Researcher: The target is a putative pterin-4-alpha-carbinolamine dehydratase from Rhodobacterales.

Target sequence: MSDILSDEARHLLLEPLLKNGWALAEGRDALVKTYKFDSFVDAFGWMTRVAMWAEKWDHHPAWRNVYKTVEVELWSHDLGGLCAQDAKLARKMDSLICQSC

Starting binder: GSELSRLIDRAARVLARELKSARARRRLRRFARRAKRRVMRMARREPGGGRTPEGIERNVRAAAALMIPFVLENLDAD

Predicted starting complex, target first:
Amino acid sequence: MSDILSDEARHLLLEPLLKNGWALAEGRDALVKTYKFDSFVDAFGWMTRVAMWAEKWDHHPAWRNVYKTVEVELWSHDLGGLCAQDAKLARKMDSLICQSC
Amino acid sequence: GSELSRLIDRAARVLARELKSARARRRLRRFARRAKRRVMRMARREPGGGRTPEGIERNVRAAAALMIPFVLENLDAD
């Protein structure tokens, strides 16, 4: 069971995400990122692939999709803040963007 | 040991706290020793031996980058 990240763990686990377009939400202990796709089908397809991993890990994003744009917020509901599972899902979300991978 | 070595060891200890299983923590320790040796060897080939403040930061981050996927894949391991 994950706990809220310590300051040192935040530095190690979140720094790579912050360098890759993630940001800390204002006033909340959460990660946010906006993804923009070439088409609605690409956005929805990416969301579908993410959803499969979210279900497997029982860790789901708060997100919204408008046309080609998906806005994401990650935090652990039960803990009221960020834990390592949030970093895990964020990394997977980024990795699924690569269509040639 | 050297400052780089100590800081890599600290990063490994910080990451190990995210693992709930003693088995997973032992596996991380073994992996971290290999990652540290790899990074330390590569650092010796850098200008200044990788021991400038910038080199140390870069190389600690490199070691952490090797450990983080292992840690995240093992969060739920017994």
């Amino acid at each position: 069971m994950s706990d809220i990240l310590s300051d040192e763990a935040r530095h190690l686990l979140l720094e790579p995400l912050l360098k890759n377009g993630w940001a800390l939400a204002e006033g909340r202990d959460a990660l946010v990122k906006t993804y923009k796709f070439d088409s609605f089908v690409d956005a929805f397809g990416w969301m579908t692939r993410v959803a499969m991993w979210a279900e497997k890990w029982d860790h789901h994003p708060a997100w919204r999709n408008v046309y080609k744009t998906v806005e994401v917020e990650l935090w652990s509901h039960d803990l009221g803040g960020l834990c390592a599972q949030d970093a895990k899902l964020a990394r997977k979300m980024d990795s699924l963007i690569c269509q040639s991978c | 040991g050297s400052e780089l070595s100590r800081l890599i060891d600290r990063a490994a200890r910080v990451l190990a706290r995210e693992l709930k299983s003693a088995r997973a923590r032992r596996r991380l320790r073994r992996f971290a020793r290999r990652a540290k040796r790899r990074v330390m060897r590569m650092a010796r080939r850098e200008p200044g031996g990788g021991r400038t403040p910038e080199g140390i930061e870069r190389n600690v981050r490199a070691a952490a980058a090797l450990m983080i996927p292992f840690v995240l894949e093992n969060l739920d391991a017994d």

Modeller: All structures and outcomes here are computed predictions, plausible but unconfirmed by measurement.

Researcher: What happens with L15H in the binder's first helix and R61Q in its third?

Modeller: A large loss of binding is predicted, with no reliable pose. Binder L15 sat against target L12 and L13, and R61 formed a salt bridge with target E15. A polar histidine probably suits those leucines poorly, though either change could be responsible. The starting design remains the incumbent.

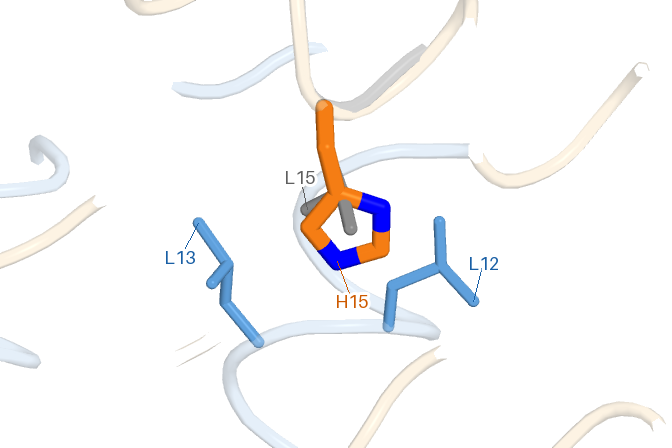
L15H beside target L12 and L13, with the old side chain gray, the new one orange and target residues blue. Here and below, any dashes link polar atoms that lie close in one sampled model; the text goes by what most predictions agree on, which may be fewer bonds.

Researcher: What about E18Y in the first helix and K20R in the following loop?

Modeller: These are predicted to improve binding. Binder E18 rested on target A84, whereas tyrosine lies against L5 and A9 and hydrogen-bonds to the S6 backbone. Arginine keeps the lysine's contact with target M1. The ring's added packing may help, but the changes share the credit. Both enter the incumbent.

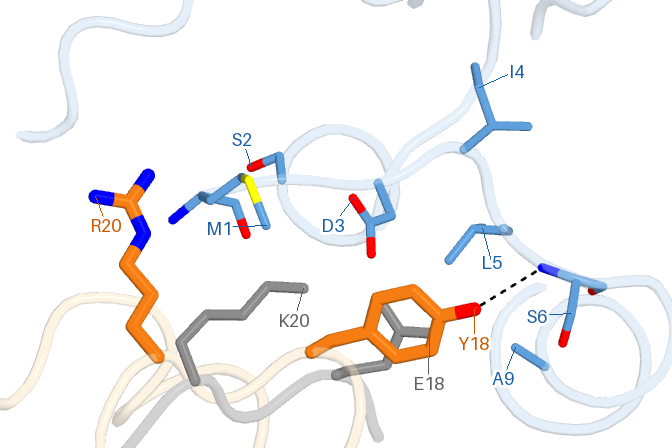
E18Y and K20R with target M1, L5, S6 and A9.

Researcher: And V14E in the first helix with I68N in the third?

Modeller: The pair is predicted to impair binding severely, leaving no dependable pose. Binder V14 nestled against target E8, A9 and L12, and I68 against L13. Both lose hydrophobic character, and the new glutamate may also repel target E8.

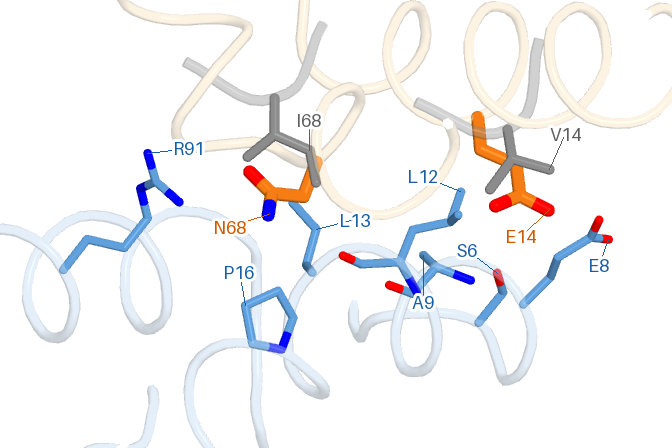
V14E and I68N with target E8, A9, L12 and L13.

Researcher: How does Y18E fare alongside I68V?

Modeller: It is a predicted loss. Glutamate only grazes the target, giving up the tyrosine's packing and hydrogen bond. The shorter valine still reaches target L13, while the contact with target R91 passes from binder L72 to P69. Thinner packing at either changed site might explain it, and the incumbent stands.

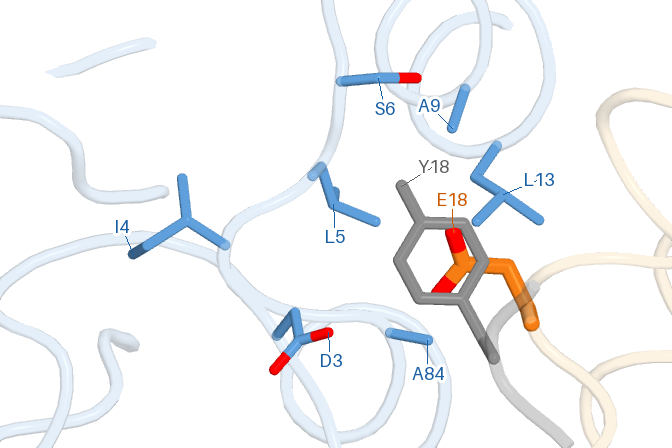
Y18E with target L5, S6, A9 and A84.

Researcher: What of A11L in the first helix and L75V in the closing loop?

Modeller: Predicted binding falls sharply, and no clear pose emerges. Binder A11 touched target L12, where leucine may be too bulky. Binder L75 leaned on target A84 and Q85, which valine may struggle to reach.

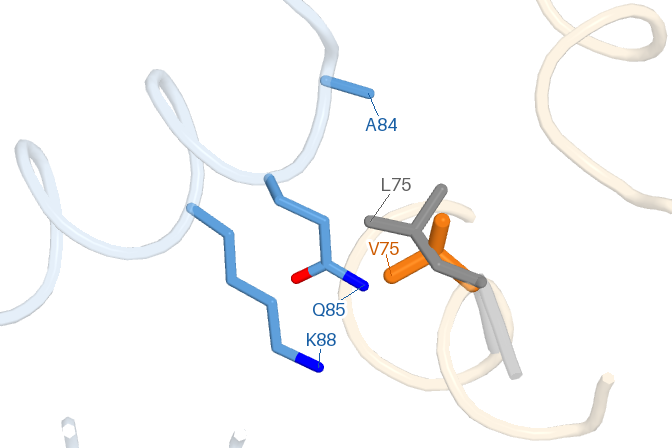
L75V with target A84, Q85 and K88.

Researcher: Suppose Y18E comes with R61M?

Modeller: That brings a predicted gain. Binder R61 paired with target E15 but sat near the like-charged K19. Methionine instead packs against target H11, L12 and P16. Binder E18 again makes only glancing contact, while R17 gains a salt bridge to target E8. I suspect the flexible, uncharged methionine suits this partly hydrophobic patch, though it is not tested alone. The incumbent now differs from the start by K20R and R61M.

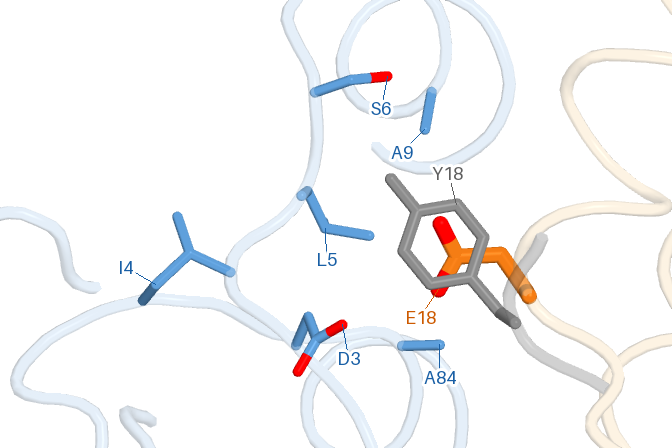
Y18E with target L5, S6, A9 and A84.

Researcher: Then E18V, with E57Q in the third helix?

Modeller: This design is predicted to impair binding greatly and has no convincing pose. Binder E18 hardly touched the target, but E57 hydrogen-bonded to target H11. Neutral glutamine may be a weaker partner for that histidine, and valine is less favorable in a helix.

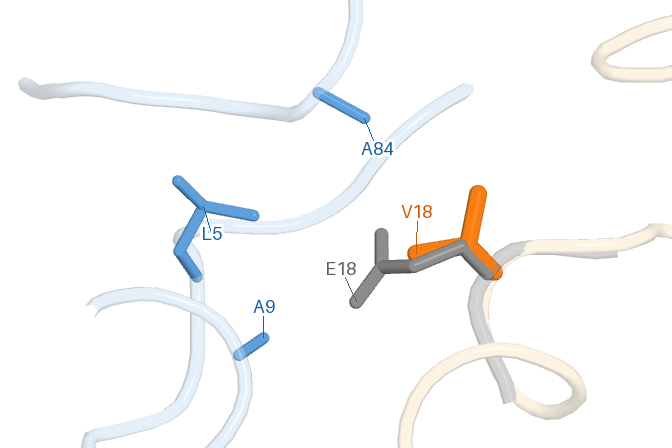
E18V with target L5, A9 and A84.

Researcher: What do E57S and L72W, both in the third helix, do?

Modeller: They give a large predicted loss, with the pose unresolved. Serine may be too short to reach target H11. Binder L72 packed against target K88 and R91 and made a backbone hydrogen bond with K88, an arrangement that tryptophan could crowd.

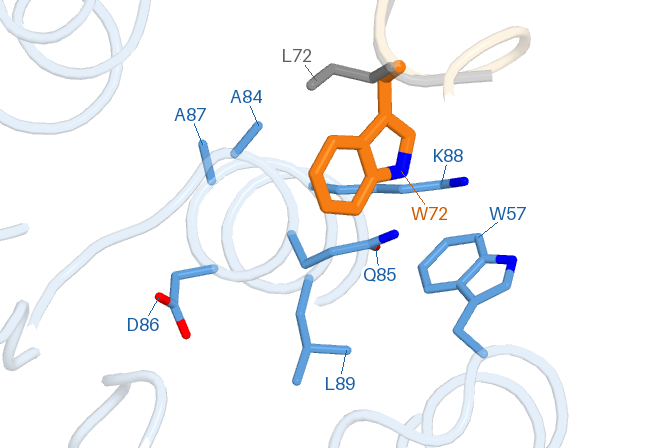
L72W with target A84, Q85, A87 and K88.

Researcher: How about E57N, plus D76A in the closing loop?

Modeller: Binding is predicted to suffer badly, and the binder finds no settled position. Both original residues made hydrogen bonds, E57 to target H11 and D76 to target Q85. Asparagine shortens and neutralizes the first, while alanine has no polar side chain to replace the second.

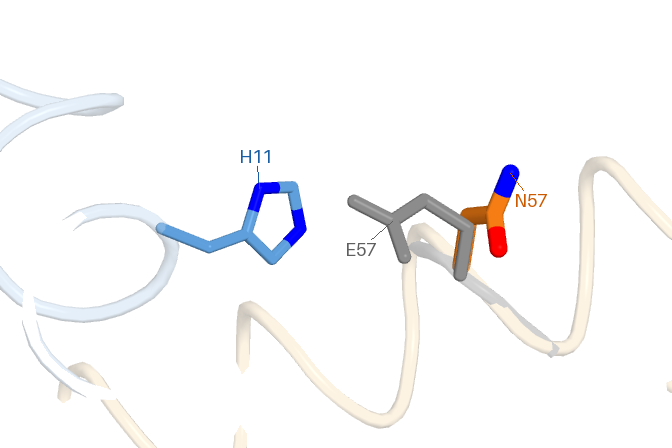
E57N with target H11.

Researcher: And R10A in the first helix with M61L?

Modeller: A steep loss is predicted, without a trustworthy pose. Alanine cannot maintain binder R10's salt bridge to target E8. Leucine is hydrophobic like methionine, but its branched shape may fit target H11, L12 and P16 less well.

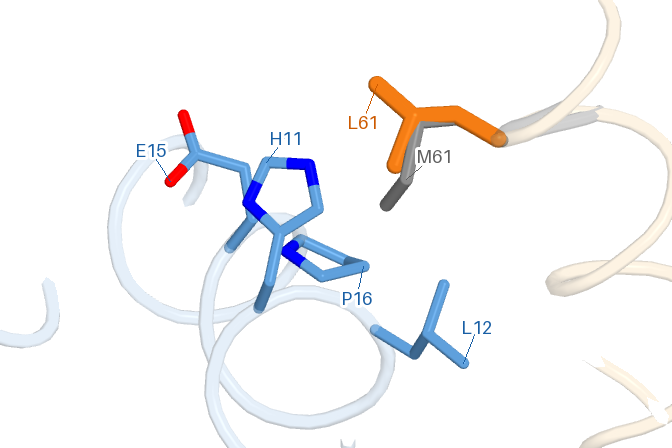
M61L with target H11, L12, E15 and P16.

Researcher: What does M61K do together with D76H?

Modeller: The combination is predicted to impair binding heavily, with no reliable placement. Lysine returns a positive charge to the patch by target L12 and P16, near K19. Histidine may not reproduce binder D76's hydrogen bond to target Q85.

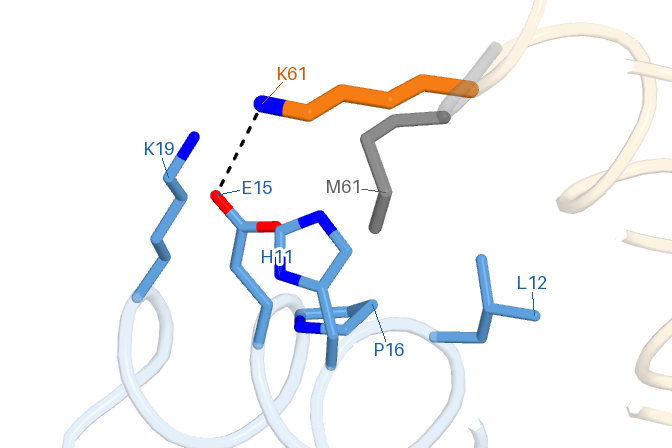
M61K with target H11, L12, E15, P16 and K19.

Researcher: What about R20I and E57M?

Modeller: The predicted loss is large, and the pose is uncertain. Binder R20 lay against target M1, which the shorter isoleucine may miss. Methionine lacks the carboxylate that suited target H11, so either change could matter.

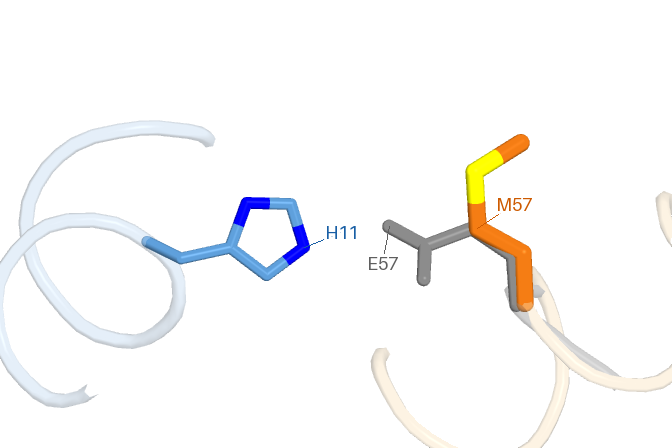
E57M with target H11.

Researcher: How does L15F do with E18V?

Modeller: Predicted binding is far weaker, with no firm pose. Phenylalanine keeps binder position 15 hydrophobic, but its rigid ring may not fit against target L12 and L13. E18V also appeared in an earlier large predicted loss, so the ring cannot take the blame alone.

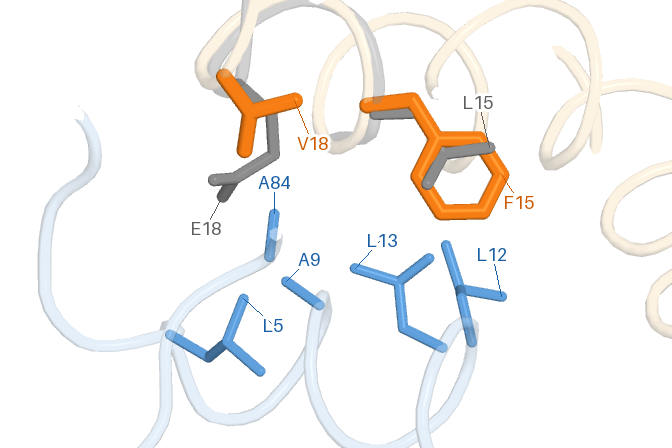
L15F and E18V with target L5, A9, L12, L13 and A84.

Researcher: And E18Q with L72I?

Modeller: These seemingly conservative changes are predicted to impair binding severely, leaving no credible pose. Binder E18's faint contacts explain little. Isoleucine branches closer to the backbone than leucine, which might disturb the fit against target K88 and R91.

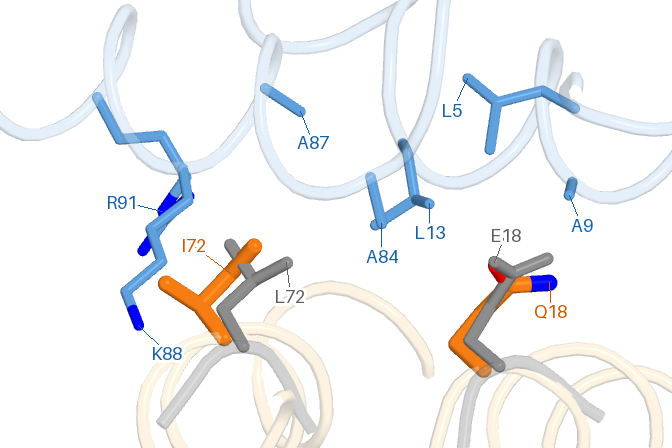
L72I and E18Q with target L5, A9, A84, K88 and R91.

Researcher: What if L72I is paired with A11V?

Modeller: Again there is a large predicted loss and no dependable pose. Valine adds bulk where binder A11 met target L12. L72I is common to this design and the previous one, which casts suspicion on it without isolating it.

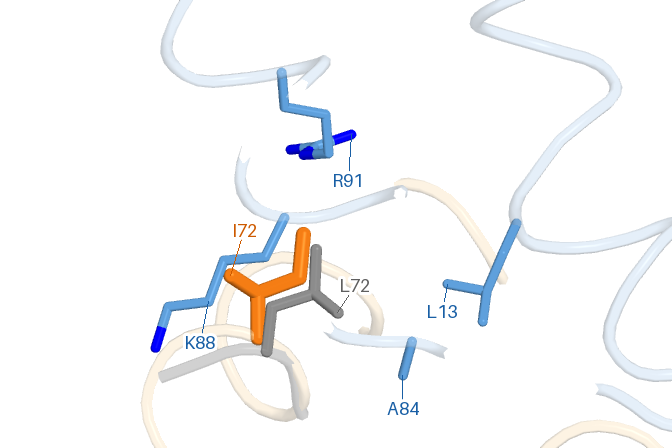
L72I with target L13, A84, K88 and R91.

Researcher: What comes of R10Y and L72N?

Modeller: They are predicted to impair binding greatly, and the placement is unclear. Tyrosine cannot form a salt bridge with target E8. Asparagine retains a backbone that could bond with target K88, but offers little hydrophobic surface for the long stems of K88 and R91.

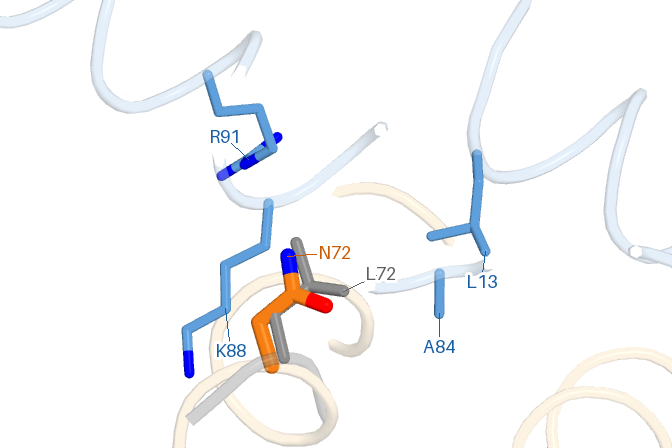
L72N with target L13, A84, K88 and R91.

Researcher: How about V14Y with D76Q?

Modeller: A major loss is predicted, with no well-defined pose. Tyrosine may overfill the space binder V14 occupied among target E8, A9 and L12. Glutamine can hydrogen-bond, but its extra length and missing charge may alter the link to target Q85.

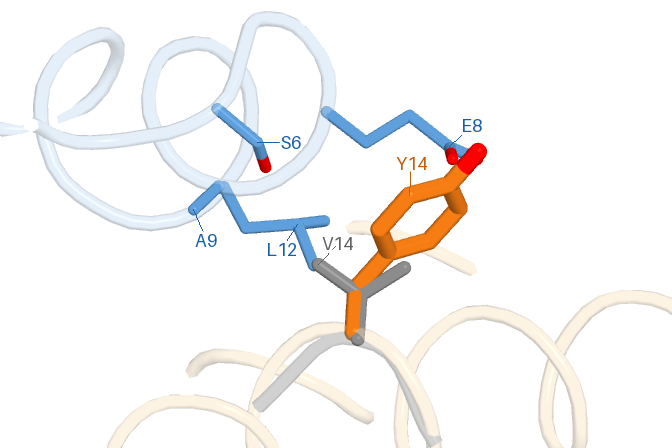
V14Y with target S6, E8, A9 and L12.

Researcher: And R17P in the first helix with R20K?

Modeller: This is another large predicted loss. Lysine still touches target M1, but proline gives up the salt bridge to target E8 and makes no lasting contact. Farther away, binder M61 loses target H11, and D76 loses its bond to target Q85. Proline may distort the helix and shift the interface.

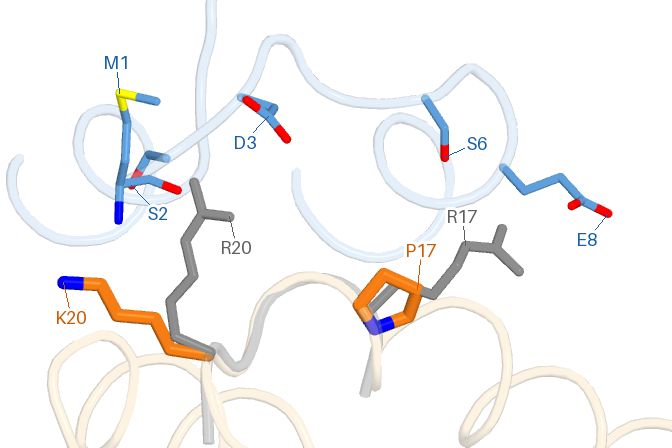
R20K and R17P with target M1, S6 and E8.

Researcher: What about G1S at the binder's N-terminus and F31H in its second helix?

Modeller: Together they are predicted to improve binding. Neither position contacts the target steadily before or after, and binder I68 loses its contact with target R91, so the contacts do not explain the gain. Both changes join the incumbent.

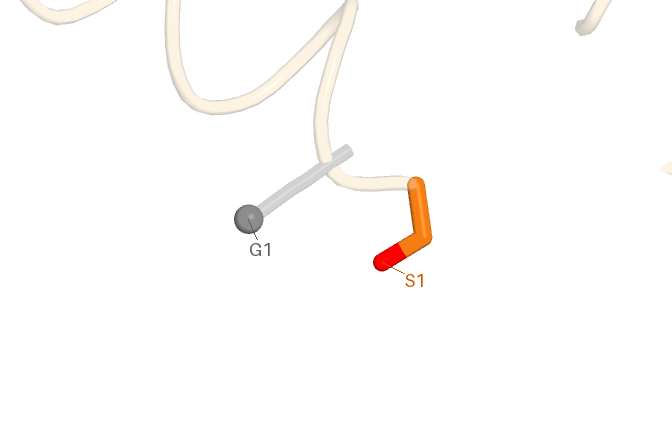
G1S, with no target residue near enough to be drawn.

Researcher: Which design comes out best overall?

Modeller: That last one, carrying G1S, K20R, F31H and R61M. It is a large predicted gain over the start, with a confidently modelled interface.

Final binder: SSELSRLIDRAARVLARELRSARARRRLRRHARRAKRRVMRMARREPGGGRTPEGIERNVMAAAALMIPFVLENLDAD

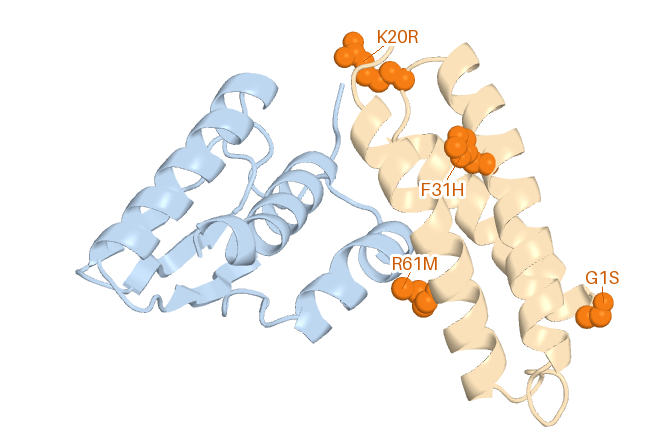
The final complex, with the target pale blue, the binder pale orange and side chains that differ from the start as orange spheres.

Researcher: So what does this target want from a binder?

Modeller: The predictions favor closely fitted hydrophobic side chains around target L12 and L13: small A11, compact V14, and L15 and I68 on the binder. They favor flexible methionine at binder position 61, against target H11, L12, E15 and P16. Binder L72 and L75 extend the packing to target A84, Q85, K88 and R91.

Around that core, they favor arginines at binder positions 10 and 17 for target E8, glutamate at 57 for target H11, and aspartate at 76 for target Q85. Binder R20 covers target M1, while position 18 accommodates glutamate or tyrosine.

They argue against polar or bulkier residues in the core, altered branching at the leucines, removal of those charged partners, and proline in the first helix. Because every design carries paired changes, each single-position preference remains an inference.